Mutating a minibinder against a peptidase A2 domain-containing protein

The target is a peptidase A2 domain-containing protein from the Terrabacteria group.

Target sequence: MGVFNWPIRLESMDGQQSLEIEALVDTGASYTVVPTRLLSDLGVSPMDKIGLVLADGRPVEYNIGEARATIDGRSIPTLVVFGDDNARALLGAYTLEGLRLAVDPTHGRLIPAPHAWA

Starting binder: DLIDYRRPPSFDVPDGFWQLVRLRRRDDDRDRYRYIATFVDRRGRVQVLRSDEPLRRSDLRPR

The predicted pose of the binder on its target:
Amino acid sequence: MGVFNWPIRLESMDGQQSLEIEALVDTGASYTVVPTRLLSDLGVSPMDKIGLVLADGRPVEYNIGEARATIDGRSIPTLVVFGDDNARALLGAYTLEGLRLAVDPTHGRLIPAPHAWA
Amino acid sequence: DLIDYRRPPSFDVPDGFWQLVRLRRRDDDRDRYRYIATFVDRRGRVQVLRSDEPLRRSDLRPR
């Protein structure tokens, strides 16, 4: 369940292409999800598959790939799920934790996270 | 009227939502841009507009 939109940049790992997009920040999502068409436009290839459980409990399988995410000058390689082309882009917990960013739900924004999450 | 793709917006309309994207490709020491607008209707159907120039809000008309 998302709380607010935030601008992100995704880059192919070879640095040849990037895209800028608003993603819905959703700490309930384990992984960042991007419509498959956009990941294909960016040149990201599927590298593996991941099993996810939908809100109604049904298991589904999605392709997953790697891209470099940049938010507010912070950058990290992250996993991205090849989402349905009709879905909104989601910024998930795995990417936020890697960037050391946390959600400020009161003000609808991303803020630096405290260190030392183990 | 021209859409500012430096921070491409996403937004809801009564019939669905728009997701705007700026794609950048590096060619040697130059950047080439492509501008994308995706519309998703309430039934989940997708329409895509692509342009070598920033789109105008008047271009955002689903079929």

Every structure and outcome here is a computed prediction, and nothing has been measured experimentally.

The first mutant puts Leu20Gln into the starting binder, and it ranks far worse. Binder Leu20, on the second strand, only brushes target Glu20 and Ile21, yet with glutamine the binder cannot be placed reliably. Such light contacts do not explain the drop, though the leucine may support the binder's own fold.

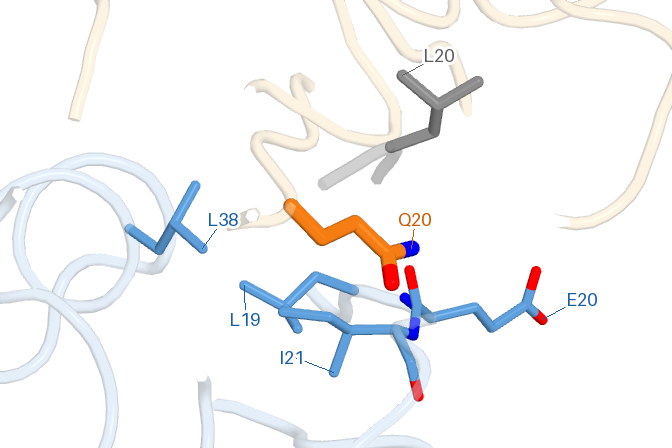
Leu20Gln overlaid on the parent pose, with the old side chain gray, the new one orange, and target Leu19, Glu20, Ile21 and Leu38 blue. Each close-up shows one of several predicted models, with close polar atoms joined by dashes; the text follows the consensus of the predictions, so the two can differ.

With Asp12Trp, on the binder's first strand, computed binding goes down sharply. The aspartate forms a salt bridge with target Arg88, whereas the bulky, neutral tryptophan finds no lasting partner. The binder shifts, and its Gln19 loses a hydrogen bond to the backbone of target Ala89. The charge pair probably helps hold the binder in position.

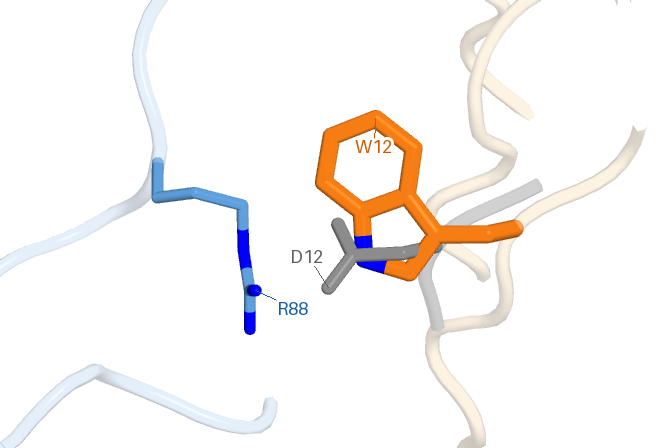
Asp12Trp beside target Arg88.

Arg26Lys, on the second strand, outperforms the starting binder in silico and becomes the parent sequence. Both residues are positively charged and make the same backbone-to-backbone hydrogen bond with target Gln16. The difference appears elsewhere, as the side chain of binder Ser10 gains a hydrogen bond to the backbone of target Glu22. That may contribute, but the local contacts offer no explanation.

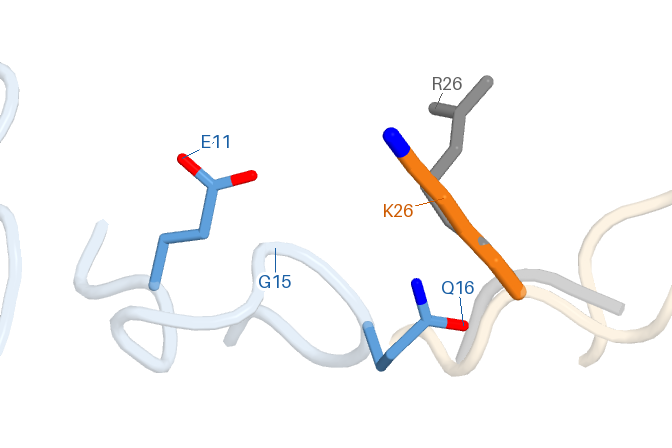
Arg26Lys with target Glu11, Gly15 and Gln16.

Pro8Phe and Pro9Trp together, in the loop before the first strand, rank far worse than the parent sequence. Binder Pro8 originally rests against target Glu20, and Pro9 grazes target Glu22. The mutant docks differently, with the phenylalanine against target Ser30, Tyr31, Ala93, Tyr94 and Glu97 and the tryptophan making no consistent contact. Trading rigid prolines for large aromatics may both reshape the loop and draw it toward another surface.

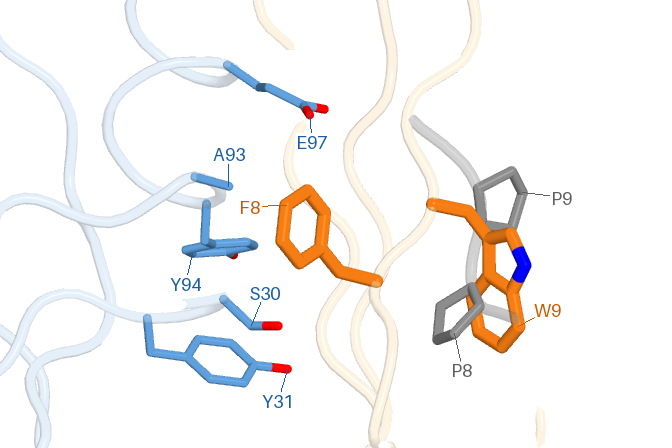
Pro8Phe and Pro9Trp near target Ser30, Tyr31, Ala93, Tyr94 and Glu97, with the parent overlaid on the mutant pose.

Pro8Ser by itself sends computed binding down steeply. The serine still lies against target Glu20, but binder Ser10 loses its hydrogen bonds to target Asn5 and the Glu22 backbone, and binder Gln19 lets go of target Ala89. Proline restricts backbone rotation, so its likely role here is to keep the following strand lined up.

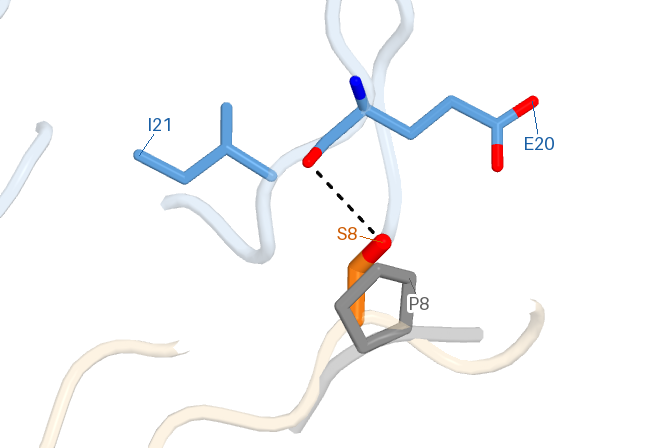
Pro8Ser with target Glu20 and Ile21.

Combining Asp12Ser with Leu23Ser gives a mutant that greatly underperforms in silico, with no dependable docking. In the parent sequence, Asp12 pairs with target Arg88, while Leu23 on the second strand nestles against target Leu19, Asp41 and Leu42. Serine supplies neither the charge nor the hydrophobic bulk, and either loss could be responsible.

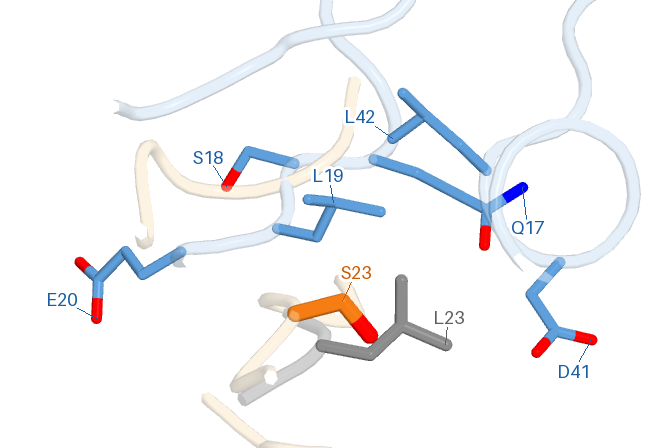
Leu23Ser overlaid on the parent pose, near target Leu19, Asp41 and Leu42.

On the fourth strand, Val46His ranks far worse. The valine sits against target Asn86, while the histidine only skims target Arg37 and Asp85. A compact, branched side chain that favors strands seems to fit here better than a larger polar ring.

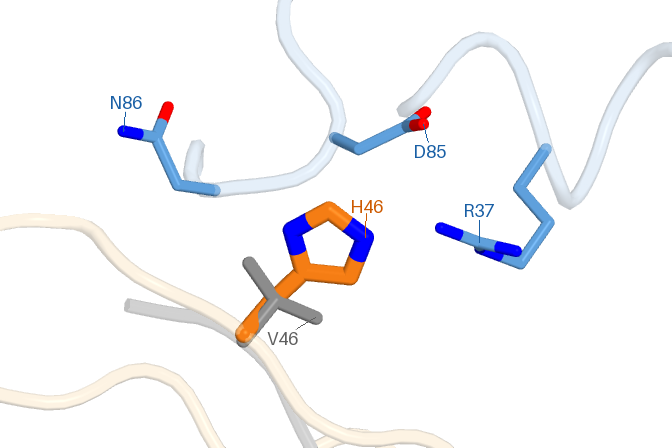
Val46His with target Arg37, Asp85 and Asn86.

Asp1Glu plus Lys26Asn lowers computed binding by a large margin and leaves the binder's placement uncertain. Binder Asp1, at the chain's start, has no regular target contact, and Lys26 pairs its backbone with target Gln16. Asparagine is less suited to strands and might disturb that pairing, although the two mutations are not separated.

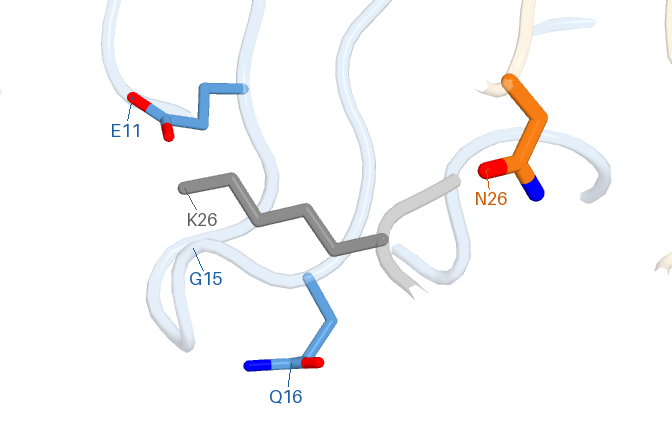
Lys26Asn overlaid on the parent pose, near target Glu11, Gly15 and Gln16.

The second-strand pair Gln19Leu and Val21Tyr ranks far worse, and no convincing complex emerges. Binder Gln19 normally leans on target Ile21 and hydrogen bonds to the Ala89 backbone, while binder Val21 fits among target Leu19, Ile21 and Leu38. Leucine cannot make that side-chain bond, and tyrosine may be too large for the hydrophobic patch.

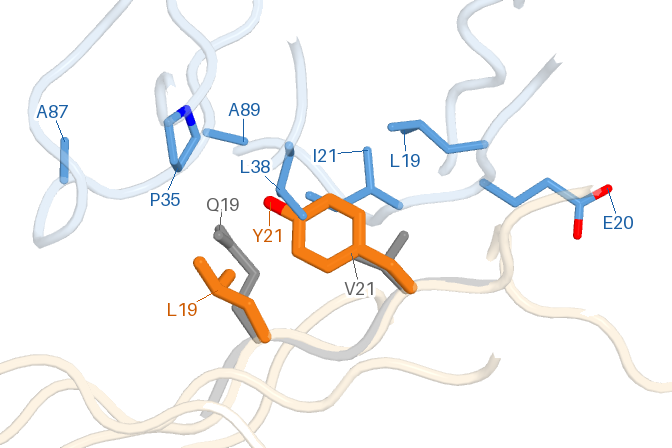
Gln19Leu and Val21Tyr overlaid on the parent pose, near target Leu19, Ile21, Leu38 and Ala89.

Thr38Tyr on the third strand and Val48Ile on the fourth together underperform heavily in silico. The tyrosine reaches target Arg37 and Leu38, where the threonine has no stable contact, and the isoleucine keeps the valine's contact with Arg37. However, binder Ser10 loses its bond to the target Glu22 backbone. The added bulk may nudge the sheet out of position, so new contacts need not mean a better fit.

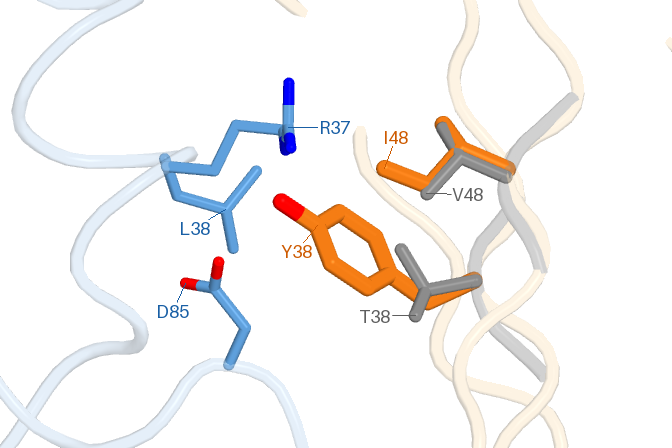
Thr38Tyr and Val48Ile with target Arg37, Leu38 and Asp85.

With Leu23Lys and Val48Tyr, computed binding goes down. The lysine trades leucine's packing against target Leu19, Asp41 and Leu42 for hydrogen bonds to target Gln17 and the Asp41 backbone. The tyrosine stays against target Arg37 and adds a hydrogen bond to it, while binder Val46 picks up target Asp85. Polar bonds compete with water, so these gains may not repay the lost hydrophobic packing.

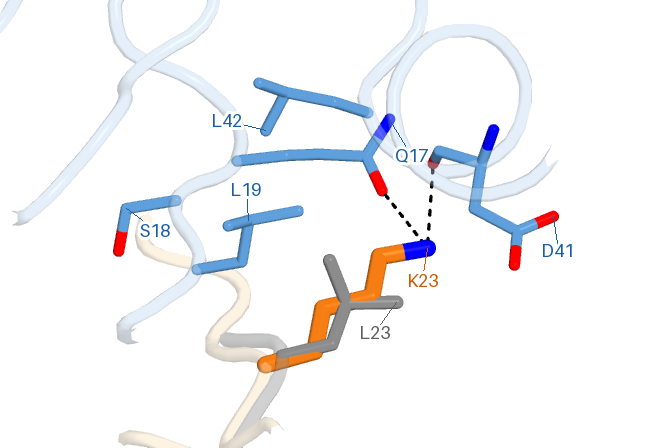
Leu23Lys with target Gln17, Leu19, Asp41 and Leu42.

Arg22Tyr, in the middle of the second strand, ranks far worse and yields no trustworthy binding mode. The arginine holds target Glu20 through both backbone pairing and a salt bridge. Tyrosine could in principle keep the backbone bond, which points to the missing positive charge as a likely cause.

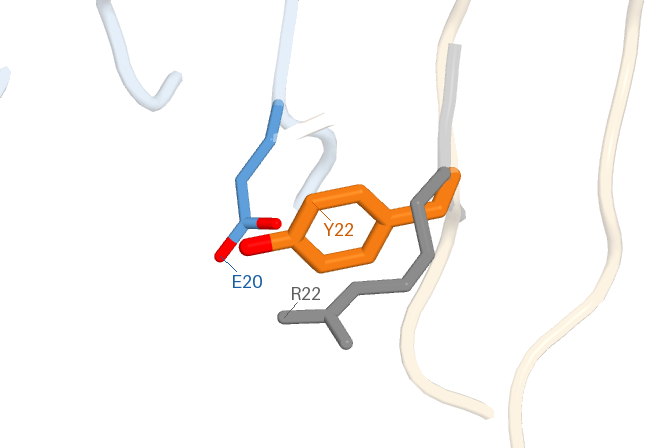
Arg22Tyr overlaid on the parent pose, beside target Glu20.

For Lys26Ile, computed binding goes a long way down, and the docking is again unresolved. The lysine's bond to target Gln16 uses only backbone atoms, so that contact does not explain the result. Since isoleucine suits strands well, strand preference cannot account for both this mutant and the one with asparagine. A long, positive side chain may be what matters, perhaps because target Glu11 is nearby.

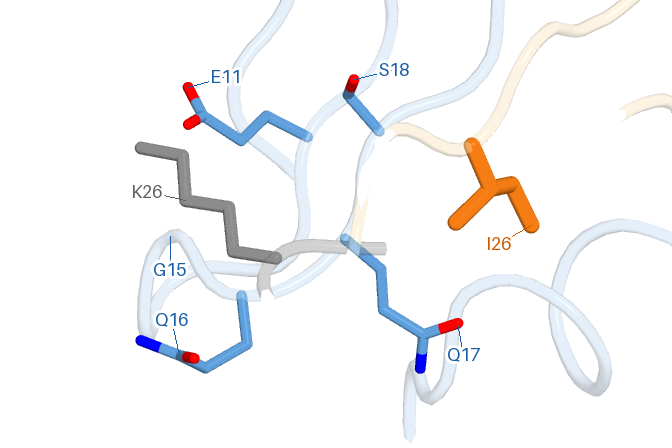
Lys26Ile overlaid on the parent pose, near target Glu11, Gln16, Gln17 and Ser18.

Pro8Asn with Lys26Arg underperforms by a wide margin in silico. The arginine preserves the backbone bond to target Gln16, but the asparagine gives up proline's contact with target Glu20. Binder Pro9 settles against target Glu22, and binder Ser10 exchanges its earlier bonds to target Asn5 and Glu22 for a different bond to Glu22. The resemblance to Pro8Ser suggests the missing proline, without isolating it.

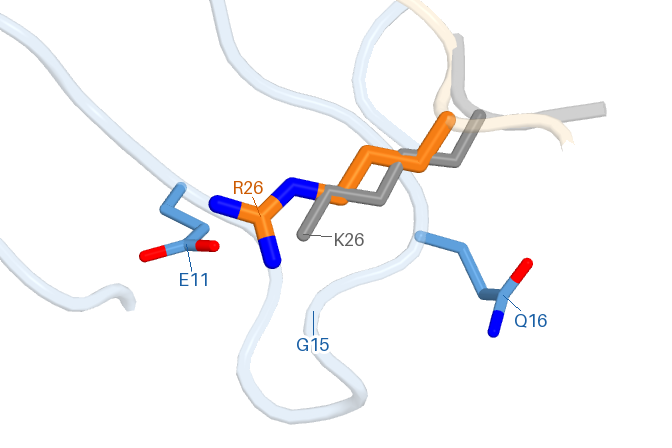
Lys26Arg with target Glu11, Gly15 and Gln16.

Tyr5Arg and Arg34Glu together make computed binding go up, and both enter the parent sequence. Binder position 5, in the opening loop, only grazes target Glu20 with either residue, and position 34, on the third strand, has no persistent target contact before or after. Binder Leu23 even loses its contact with target Leu42. The interface does not explain this gain, which might arise within the binder itself.

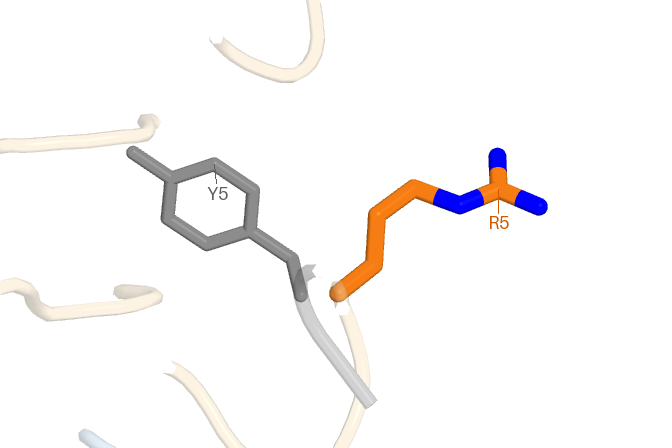
Tyr5Arg, with no target residue close enough to draw.

Arg5Trp paired with Lys26Arg ranks better, so this mutant takes over as the parent sequence. The tryptophan drops the faint contact with target Glu20, while binder Arg26 packs against target Gln16 and pairs with its backbone just as the lysine does. Lysine's earlier advantage over arginine hints that position 5 is responsible, but the background has changed and neither mutation is tested alone in it.

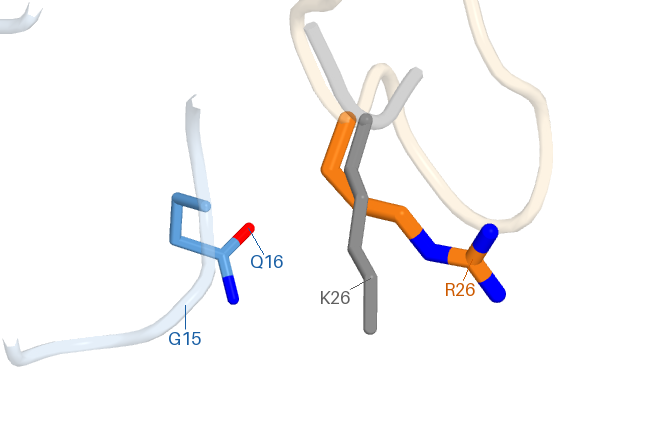
Lys26Arg beside target Gly15 and Gln16.

Pro9Asn and Asp12Gln jointly underperform the parent sequence in silico. Binder position 9 still just brushes target Glu22, while the salt bridge to target Arg88 becomes a hydrogen bond. Binder Pro8 gains contacts with target Pro7 and Ile21. Binder Ser10 finds a new bond to Glu22 but loses those to its backbone and to target Asn5, and binder Gln19 loses its bond to target Ala89. As with tryptophan and serine at position 12, removing the negative charge is a plausible cause.

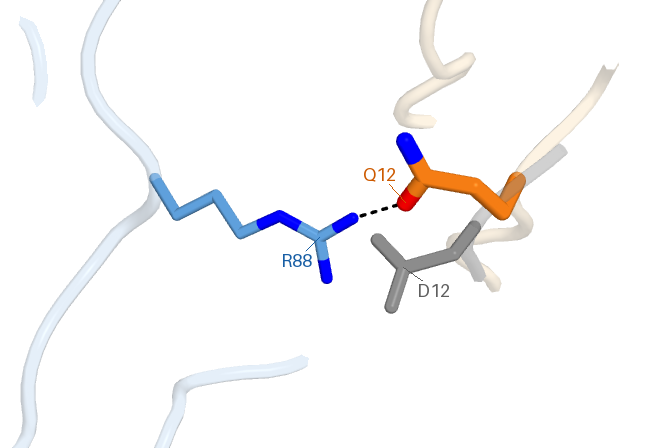
Asp12Gln beside target Arg88.

Trp5Tyr and Asp29Ala, both in binder loops, bring computed binding down sharply. The tyrosine lightly touches target Glu20, position 29 makes no sustained target contact either way, and binder Ser10 loses its bond to the target Glu22 backbone. These small changes hardly explain so large a drop, and an effect on the binder's own shape is possible.

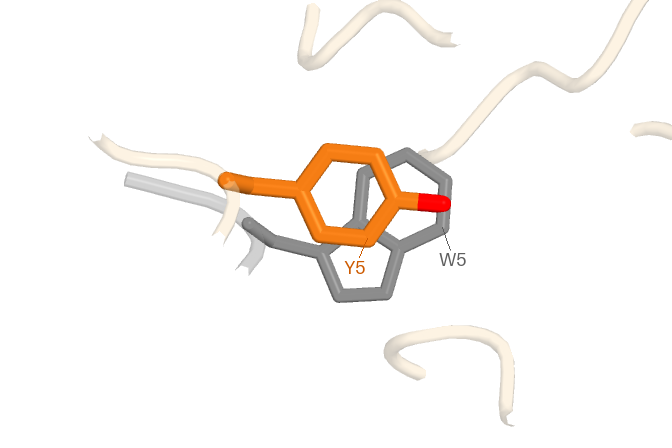
Trp5Tyr, with no target residue close enough to draw.

The best design overall is the mutant made by Arg5Trp and Lys26Arg. It ranks far better than the starting binder and has a confidently predicted interface. Because position 26 returns to arginine, its only net mutations are Tyr5Trp and Arg34Glu, neither of which steadily contacts the target.

Final binder: DLIDWRRPPSFDVPDGFWQLVRLRRRDDDRDRYEYIATFVDRRGRVQVLRSDEPLRRSDLRPR

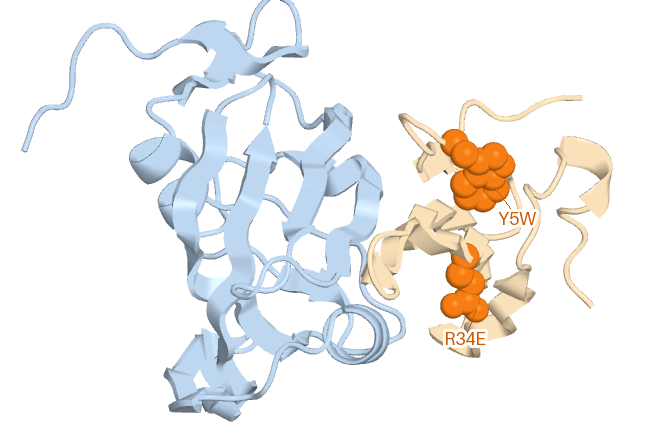
The whole final complex, with the target pale blue, the binder pale orange, and the Tyr5Trp and Arg34Glu side chains as orange spheres.

Against this target, the predictions favor a binder strand whose positions 22, 24 and 26 pair backbones with target Glu20, Ser18 and Gln16. Along it, they favor modest hydrophobic side chains, with binder Val21 against target Leu19, Ile21 and Leu38 and binder Leu23 against target Leu19 and Asp41. Charges appear best matched with binder Asp12 facing target Arg88, binder Arg22 facing target Glu20, and lysine or arginine at binder position 26. Binder Arg50 also forms a salt bridge with target Asp41, though no mutant tests it.

Around that core, the predictions favor a rigid Pro8, hydrogen-bonding Ser10 and Gln19, and a compact Val46 in the binder, the last resting against target Asn86. Binder Leu20, Trp5 and Glu34 look worth keeping despite having little or no target contact. The changes to avoid, as modelled, are neutralizing the salt bridges at binder positions 12 and 22, replacing Pro8 and, on the weaker evidence of paired mutations, making Leu23 polar or crowding positions 21, 38 and 48 with larger side chains.